# A minibinder for Porphyromonas gingivalis uracil-DNA glycosylase

Let's begin with a leucine. It sits on a loop of our target, the DNA repair enzyme uracil-DNA glycosylase from Porphyromonas gingivalis, offering a greasy side chain among prolines, histidines and arginines. Everything we'll see, structures and binding effects alike, is computed rather than measured, and may be mistaken.

Here is the target: MKEVRIEAGWKKVLQEEFDKFYFEKLTDFVREEYRQSPIYPPARFIFRAFDTCPFDRVKVVILGQDPYHEPGQAEGLAFSVPTGIPIPPSLRNICEEIRTDTGQPAHIDGGSLLPWVEQGVLLLNATLTVRASQAGSHQGHGWETFTDAAIEALAKRREHLVFLLWGSYARRKSAMIDPRCHLILEAPHPSPLSAHRGFFGCKHFSRTNAYLRQHGIAPIVW

And here is our 83-residue starting binder: VTADEAAIEEALFARLRVLTIKFWKEIDEERDEDDDGDDGDDDDDDDDEDAQVARLRRFLQDYFREQGPSELEQKLLKYFLSY

Backbone model:
Amino acid sequence: MKEVRIEAGWKKVLQEEFDKFYFEKLTDFVREEYRQSPIYPPARFIFRAFDTCPFDRVKVVILGQDPYHEPGQAEGLAFSVPTGIPIPPSLRNICEEIRTDTGQPAHIDGGSLLPWVEQGVLLLNATLTVRASQAGSHQGHGWETFTDAAIEALAKRREHLVFLLWGSYARRKSAMIDPRCHLILEAPHPSPLSAHRGFFGCKHFSRTNAYLRQHGIAPIVW
Amino acid sequence: VTADEAAIEEALFARLRVLTIKFWKEIDEERDEDDDGDDGDDDDDDDDEDAQVARLRRFLQDYFREQGPSELEQKLLKYFLSY
């Protein structure tokens, strides 16, 4: 019966998913992929977003799509790269918006977003694994069903969370989130290709903190 | 990363930004010309935005390929144009 190593609070919340047929198929697919190809992130980090941000400590959710697909980049946290890895362009744009929005440089460690995670920011990708050099290669194998269940559990069981939904894929998730119970902030994706469509100037970081303060929750140092 | 590499990265990122802003400006102008006022559509444009992002990515890939980029510039463009 013990199948998935994941933080205890999340395990309790997501237990039904681990017992479903789609998850069994997903697990078989992922295990075979790790056997035959370089897969990112390293297997021990697949659930790192959950392990580093327990269910009851989540304040803010930022959704990514799939892990970075080049060596050394993916560490199980959306948008984040290990310290010493060049900052990817979407994260560079996020940092630029933080500076203009808050007046302060982003509170990060190189390209690592662990300083945000420690404060209750869940950095969750929709798919949790990817084949080296093949962006999107693990889409449609069940990860999206699993991570949707995680988003829905937060939306249904928690209150006063902030969901940052950047880009069309992430914005579709707003249907699962009651805007009377949570703050939903939408913008174009921070990619260099789309950030000028309204990610720059969105002020999501200060708006998040205003909402958190309004509800007596400690703000995020961004 | 050396100071020369950082300068190349900054120049490339700035050039990409200029082209991207111009592209979106042209798209916005095209939509204004096509809007008869009769179509008052709801603008579920998320799918259209995805299509235009894909179109922009292809344009930038072709544009920079024609510029004869160095190996460093090719690596940086891979980063800038992913996702």

That leucine is the target's L193, and the binder surrounds it with T20, V53, L56 and R57. Nearby, acidic binder residues pair with the target's R92, R171, R172 and R197. We compare each mutant with the baseline, the best design so far.

## Helices 1 and 2 around the leucine loop

Following F13->L, I21->A and E49->Q, the binder is predicted to bind far less tightly. F13 lies against the target's R92 and P192, and I21 against its H196, while E49 only grazes the target. The mutant has no reliable placement, so we can only suspect that shrinking two hydrophobic side chains removes needed support.

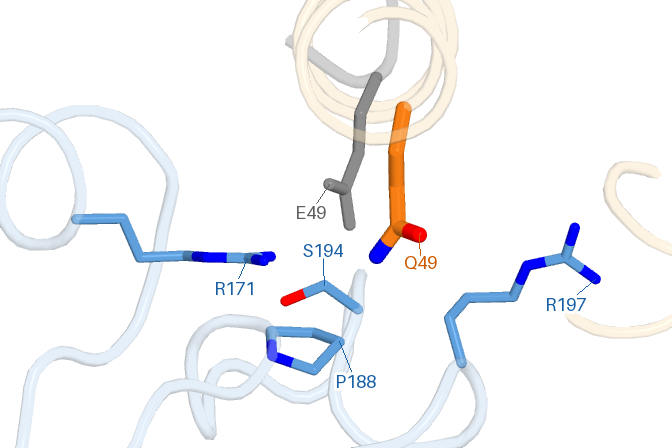
E49->Q near the target's R171, P188, S194 and R197, with the old side chain gray, the new one orange and target residues blue. Here and below, any dashes link polar atoms that lie close in one sampled model; the text goes by what most predictions agree on, which may be fewer bonds.

Next, I21->T, D50->Q and L56->Y probably give a worse binder. Y56 still meets the target's L193, but T21 leaves H196, and Q50 gives up the aspartate's hydrogen bond to S168 and salt bridge to R172. The whole pose shifts, perhaps to accommodate the bulky tyrosine.

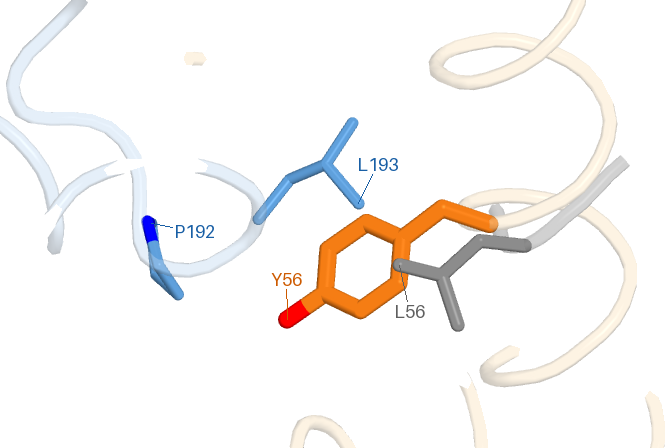
L56->Y by the target's P192 and L193, with the old binder laid onto the new pose.

Against the target, V1->M, D44->M and E49->F make for a better predicted binder. The two loop positions have no steady contact before or after. On helix 2, however, F49 settles against the target's S194 and R197, which the glutamate only brushed. A ring can lie along an arginine, so F49 is a plausible contributor, though it isn't tested alone. All three carry forward into a new baseline.

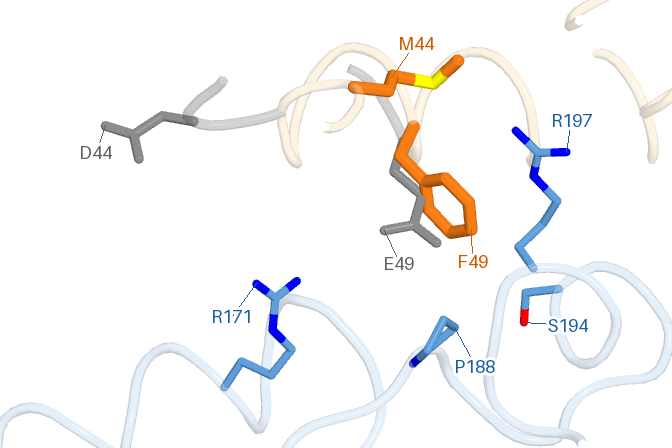
E49->F and D44->M, with the target's R171, P188, S194 and R197.

The modelled interface after R17->S, D50->E and V53->A is far less stable. R17, on helix 1, reaches the target's N93, E96 and H196; serine keeps only a faint touch on H196. A53 falls short of L193. E50 still hydrogen-bonds to S168, but the binder's D46 and K78 lose their salt bridges. Lost reach at 17 and 53 is a reasonable suspect.

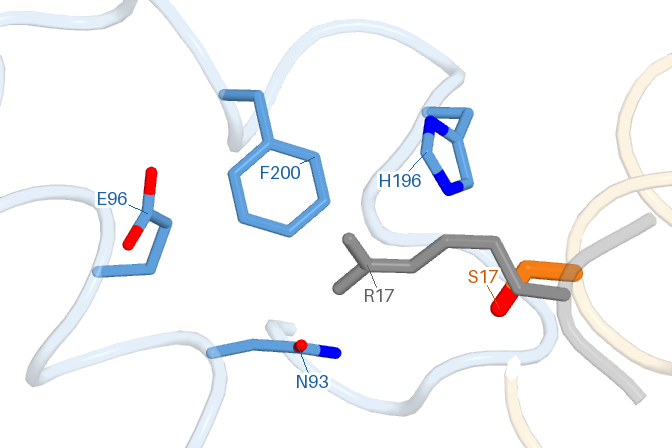
R17->S, with the target's N93, E96, H196 and F200.

## Helix 3 and the proline patch

The expected effect of L56->F, R57->K and F80->H on affinity is strongly detrimental. L56 and R57 flank the target's L193, and F80 covers its P89. With no trustworthy pose for the mutant, crowding at the leucine and a more polar ring against the proline remain guesses.

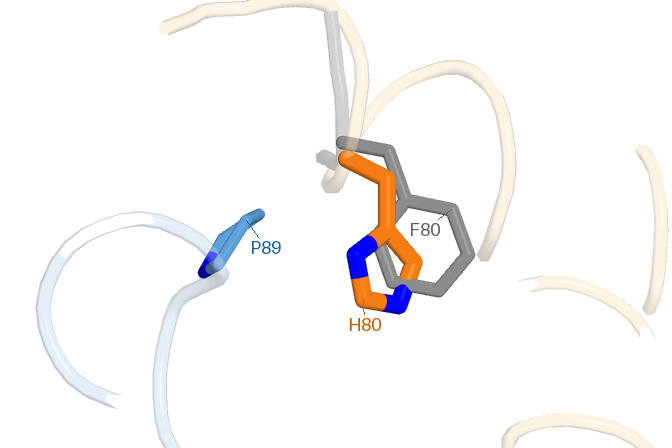
F80->H beside the target's P89.

With R17->F, D50->S and F80->A, we again predict much weaker binding. Phenylalanine cannot replace the arginine's polar bonds to the target's N93 and E96, serine drops the charge beside S168, and alanine offers P89 little surface. The model cannot place this mutant with confidence.

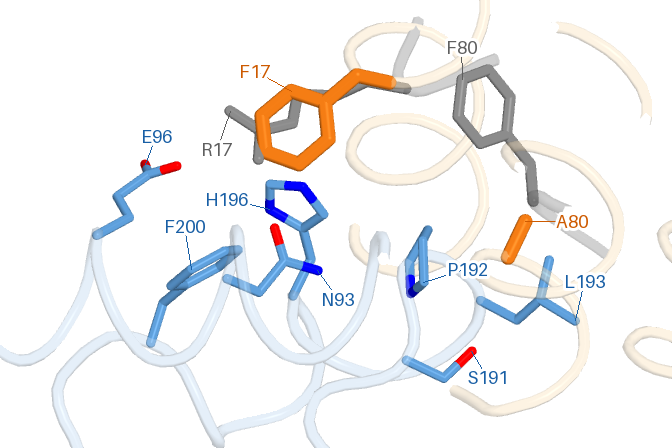
R17->F and F80->A laid onto the earlier pose, with the target's N93, E96, P192, L193 and H196.

Take I21->N, V53->Y and Y79->F, and we probably have a far worse binder, with no settled pose. Y79 lies against the target's Q73, P88 and P89 and hydrogen-bonds to the backbone of P86. Phenylalanine lacks that hydroxyl, but a polar residue facing H196 or a large ring beside L193 could equally be responsible.

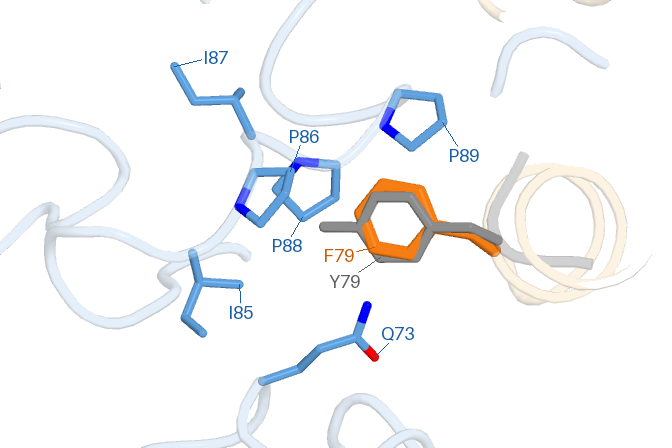
Y79->F, with the target's Q73, P86, P88 and P89.

R58->Q, Y79->M and F80->I make for an essentially unchanged binder in the prediction. Position 58 stays out of contact. M79 keeps the target's P88 and P89 but loses the backbone bond, while I80 spreads from P89 to P192 and L193. Neither aromatic ring seems indispensable, and we keep the baseline.

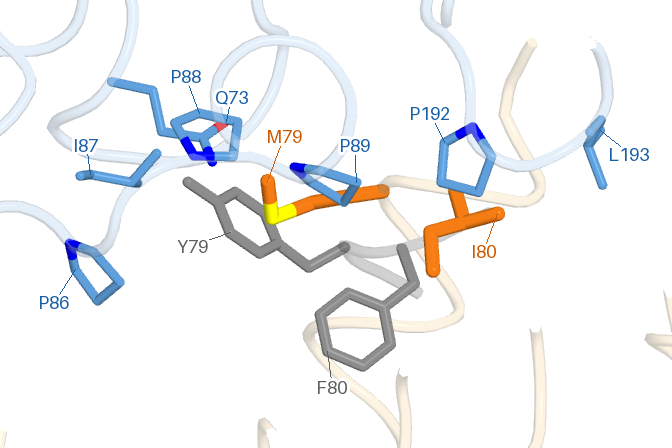
Y79->M and F80->I, with the target's P86, P88, P89, P192 and L193.

After D35->G, D41->G and Y79->E, the interface is predicted to be more stable. The loop positions have no steady contact either way, and E79 keeps only the target's P89. Meanwhile the binder's F80 gains P192 and L193, and its L81 gains L193, although E10 and R17 lose their salt bridges. Perhaps helix 3 seats better around the leucine, or the acidic loop benefits from less charge. This mutant becomes the baseline.

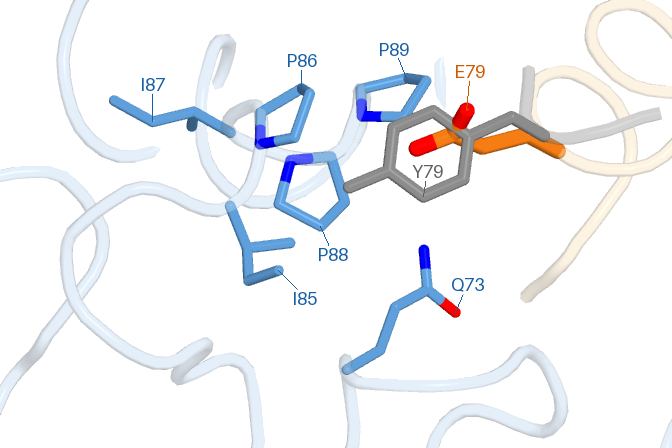
Y79->E, with the target's Q73, P86, P88 and P89.

## The aromatic residues of helix 1

For E9->F, F13->M and W24->N, the computed effect on affinity is severely detrimental. E9 pairs with the target's R92, and F13 rests on P89 and R92. W24 does two jobs, hydrogen-bonding to the backbone of L193 and leaning on R197. All three interactions are put at risk, and no dependable pose emerges.

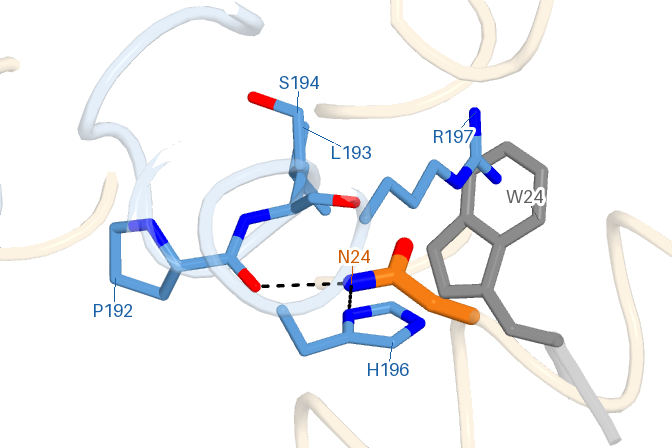
W24->N, with the target's P192, L193, S194, H196 and R197.

Following F13->W, F49->A and K78->H, the binder should hold about as tightly as the baseline, by prediction. W13 adds the target's N93 and P192 to its contacts. A49 nearly loses R197, and H78 retains just a trace of the lysine's contact with E70. Salt bridges elsewhere come and go. Gains may offset losses, or F49 and K78 may matter less than their contacts suggest. We carry none of these forward.

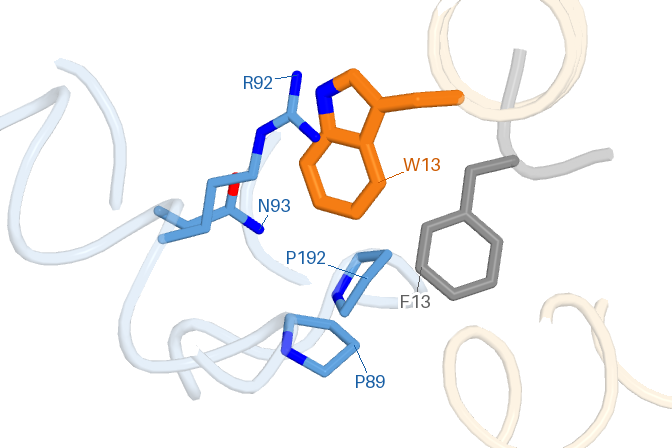
F13->W, with the target's P89, R92, N93 and P192.

F13->M, W24->N and L81->M probably leave us a far worse binder, again without a credible pose. This time E9 is intact, so its salt bridge to the target's R92 cannot rescue the other changes. L81, which touches the target's L193, becomes more flexible but stays hydrophobic.

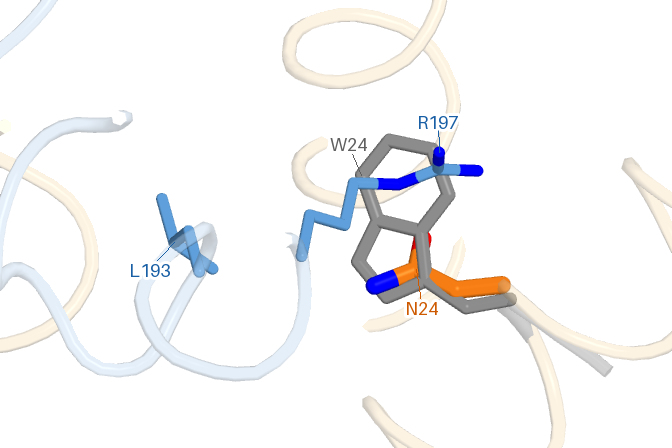
W24->N beside the target's L193 and R197.

Against the target, W24->N, L81->M and Y83->P make for a much poorer predicted binder. F13 is now intact, yet the placement remains uncertain. Proline removes the terminal ring that rests on the target's H189, but suspicion falls on the recurring asparagine, probably too short to do the tryptophan's two jobs.

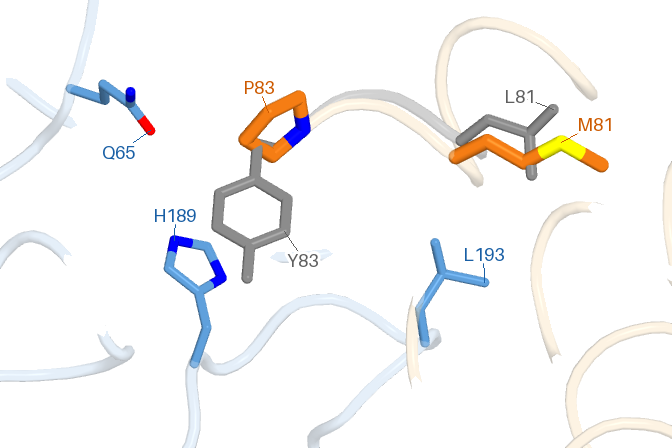
Y83->P and L81->M, with the target's Q65, H189 and L193.

The interface after W24->L, D28->E and L56->I is modelled as far less stable, with no convincing pose. D28 pairs with the target's R197 and L56 touches L193, and both substitutions keep their chemistry. Leucine at 24, though hydrophobic, has neither a flat ring nor a side-chain hydrogen-bond donor. That points to W24 again, without isolating it.

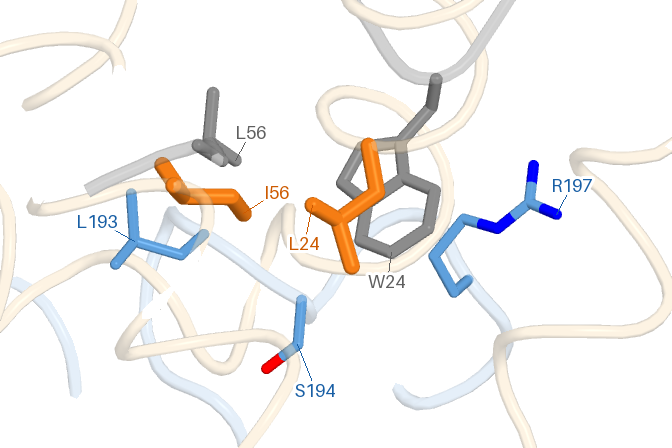
W24->L and L56->I laid onto the earlier pose, with the target's L193, S194 and R197.

## The polar edges of the site

We expect D50->N, K78->F and E79->A to be very detrimental to affinity. N50 keeps the hydrogen bond to the target's S168, and A79 hardly reaches P89. F78 touches H69 and E70, but forfeits the salt bridge to E70 and the backbone bond to S133. Since histidine at 78 was tolerated in another combination, losing the lysine may not be the whole explanation.

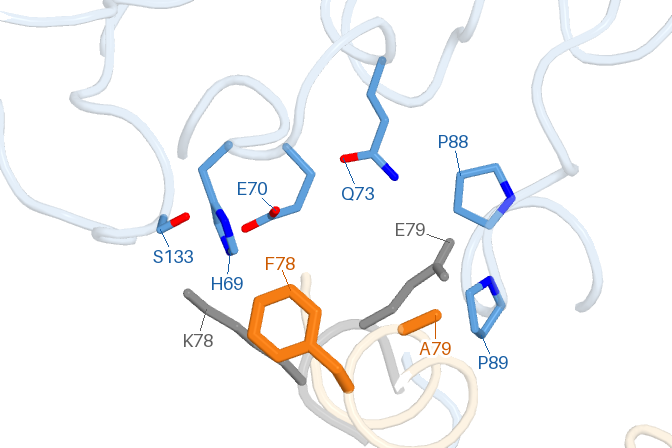
K78->F and E79->A, with the target's H69, E70, P89 and S133.

Following F49->E, D50->M and E79->S, the binder is predicted to bind less tightly. E49 trades the ring's contacts with the target's S194 and R197 for a hydrogen bond to S168. M50 merely rests against that serine, and S79 scarcely meets P89. The new bond apparently does not repay the losses.

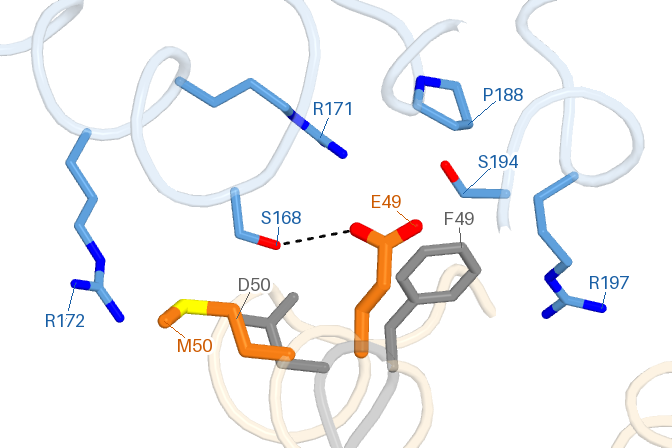
F49->E and D50->M, with the target's S168, R171, R172, S194 and R197.

## The whole interface

Our best design carries V1->M, D35->G, D41->G, D44->M, E49->F and Y79->E. It is predicted to bind far better than the start, with a confidently modelled interface in which M1 also touches the target's P86.

Here is its sequence: MTADEAAIEEALFARLRVLTIKFWKEIDEERDEDGDGDDGGDDMDDDDFDAQVARLRRFLQDYFREQGPSELEQKLLKEFLSY

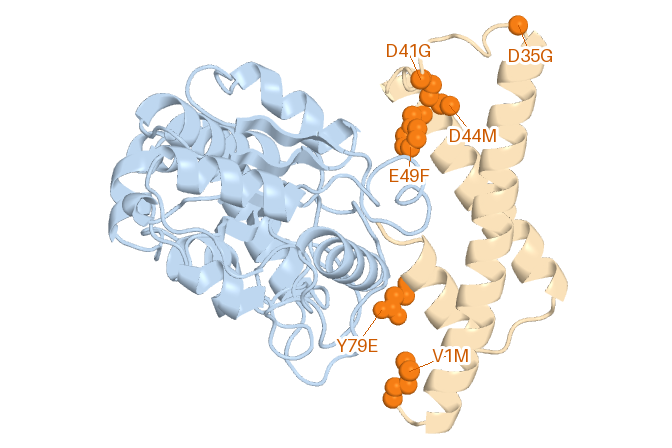
The final complex, target pale blue and binder pale orange, with side chains that differ from the start as orange spheres.

So what does this target want? Every mutant changes three positions, so the lessons are inferences. The predictions favor enclosing the target's L193 with the binder's T20, V53, L56, F80, L81 and the long side chain of R57. They favor tryptophan at 24, bonded to that leucine's backbone and lying against R197, and an aromatic ring at 13 over P89 and R92. Phenylalanine at 49 and glutamate at 79 belong to the best combination, but neither is shown to be essential.

Around the rim, the predictions favor complementary polar groups: binder acids at 9, 28 and 46 facing the target's R92, R197 and R171, aspartate at 50 by S168, and lysine at 78 by E70. They argue against replacing W24, D50, R17 or I21, putting rings at 53 or 56, and cutting 79 or 80 down to a tiny side chain, since every mutant that does so fares worse.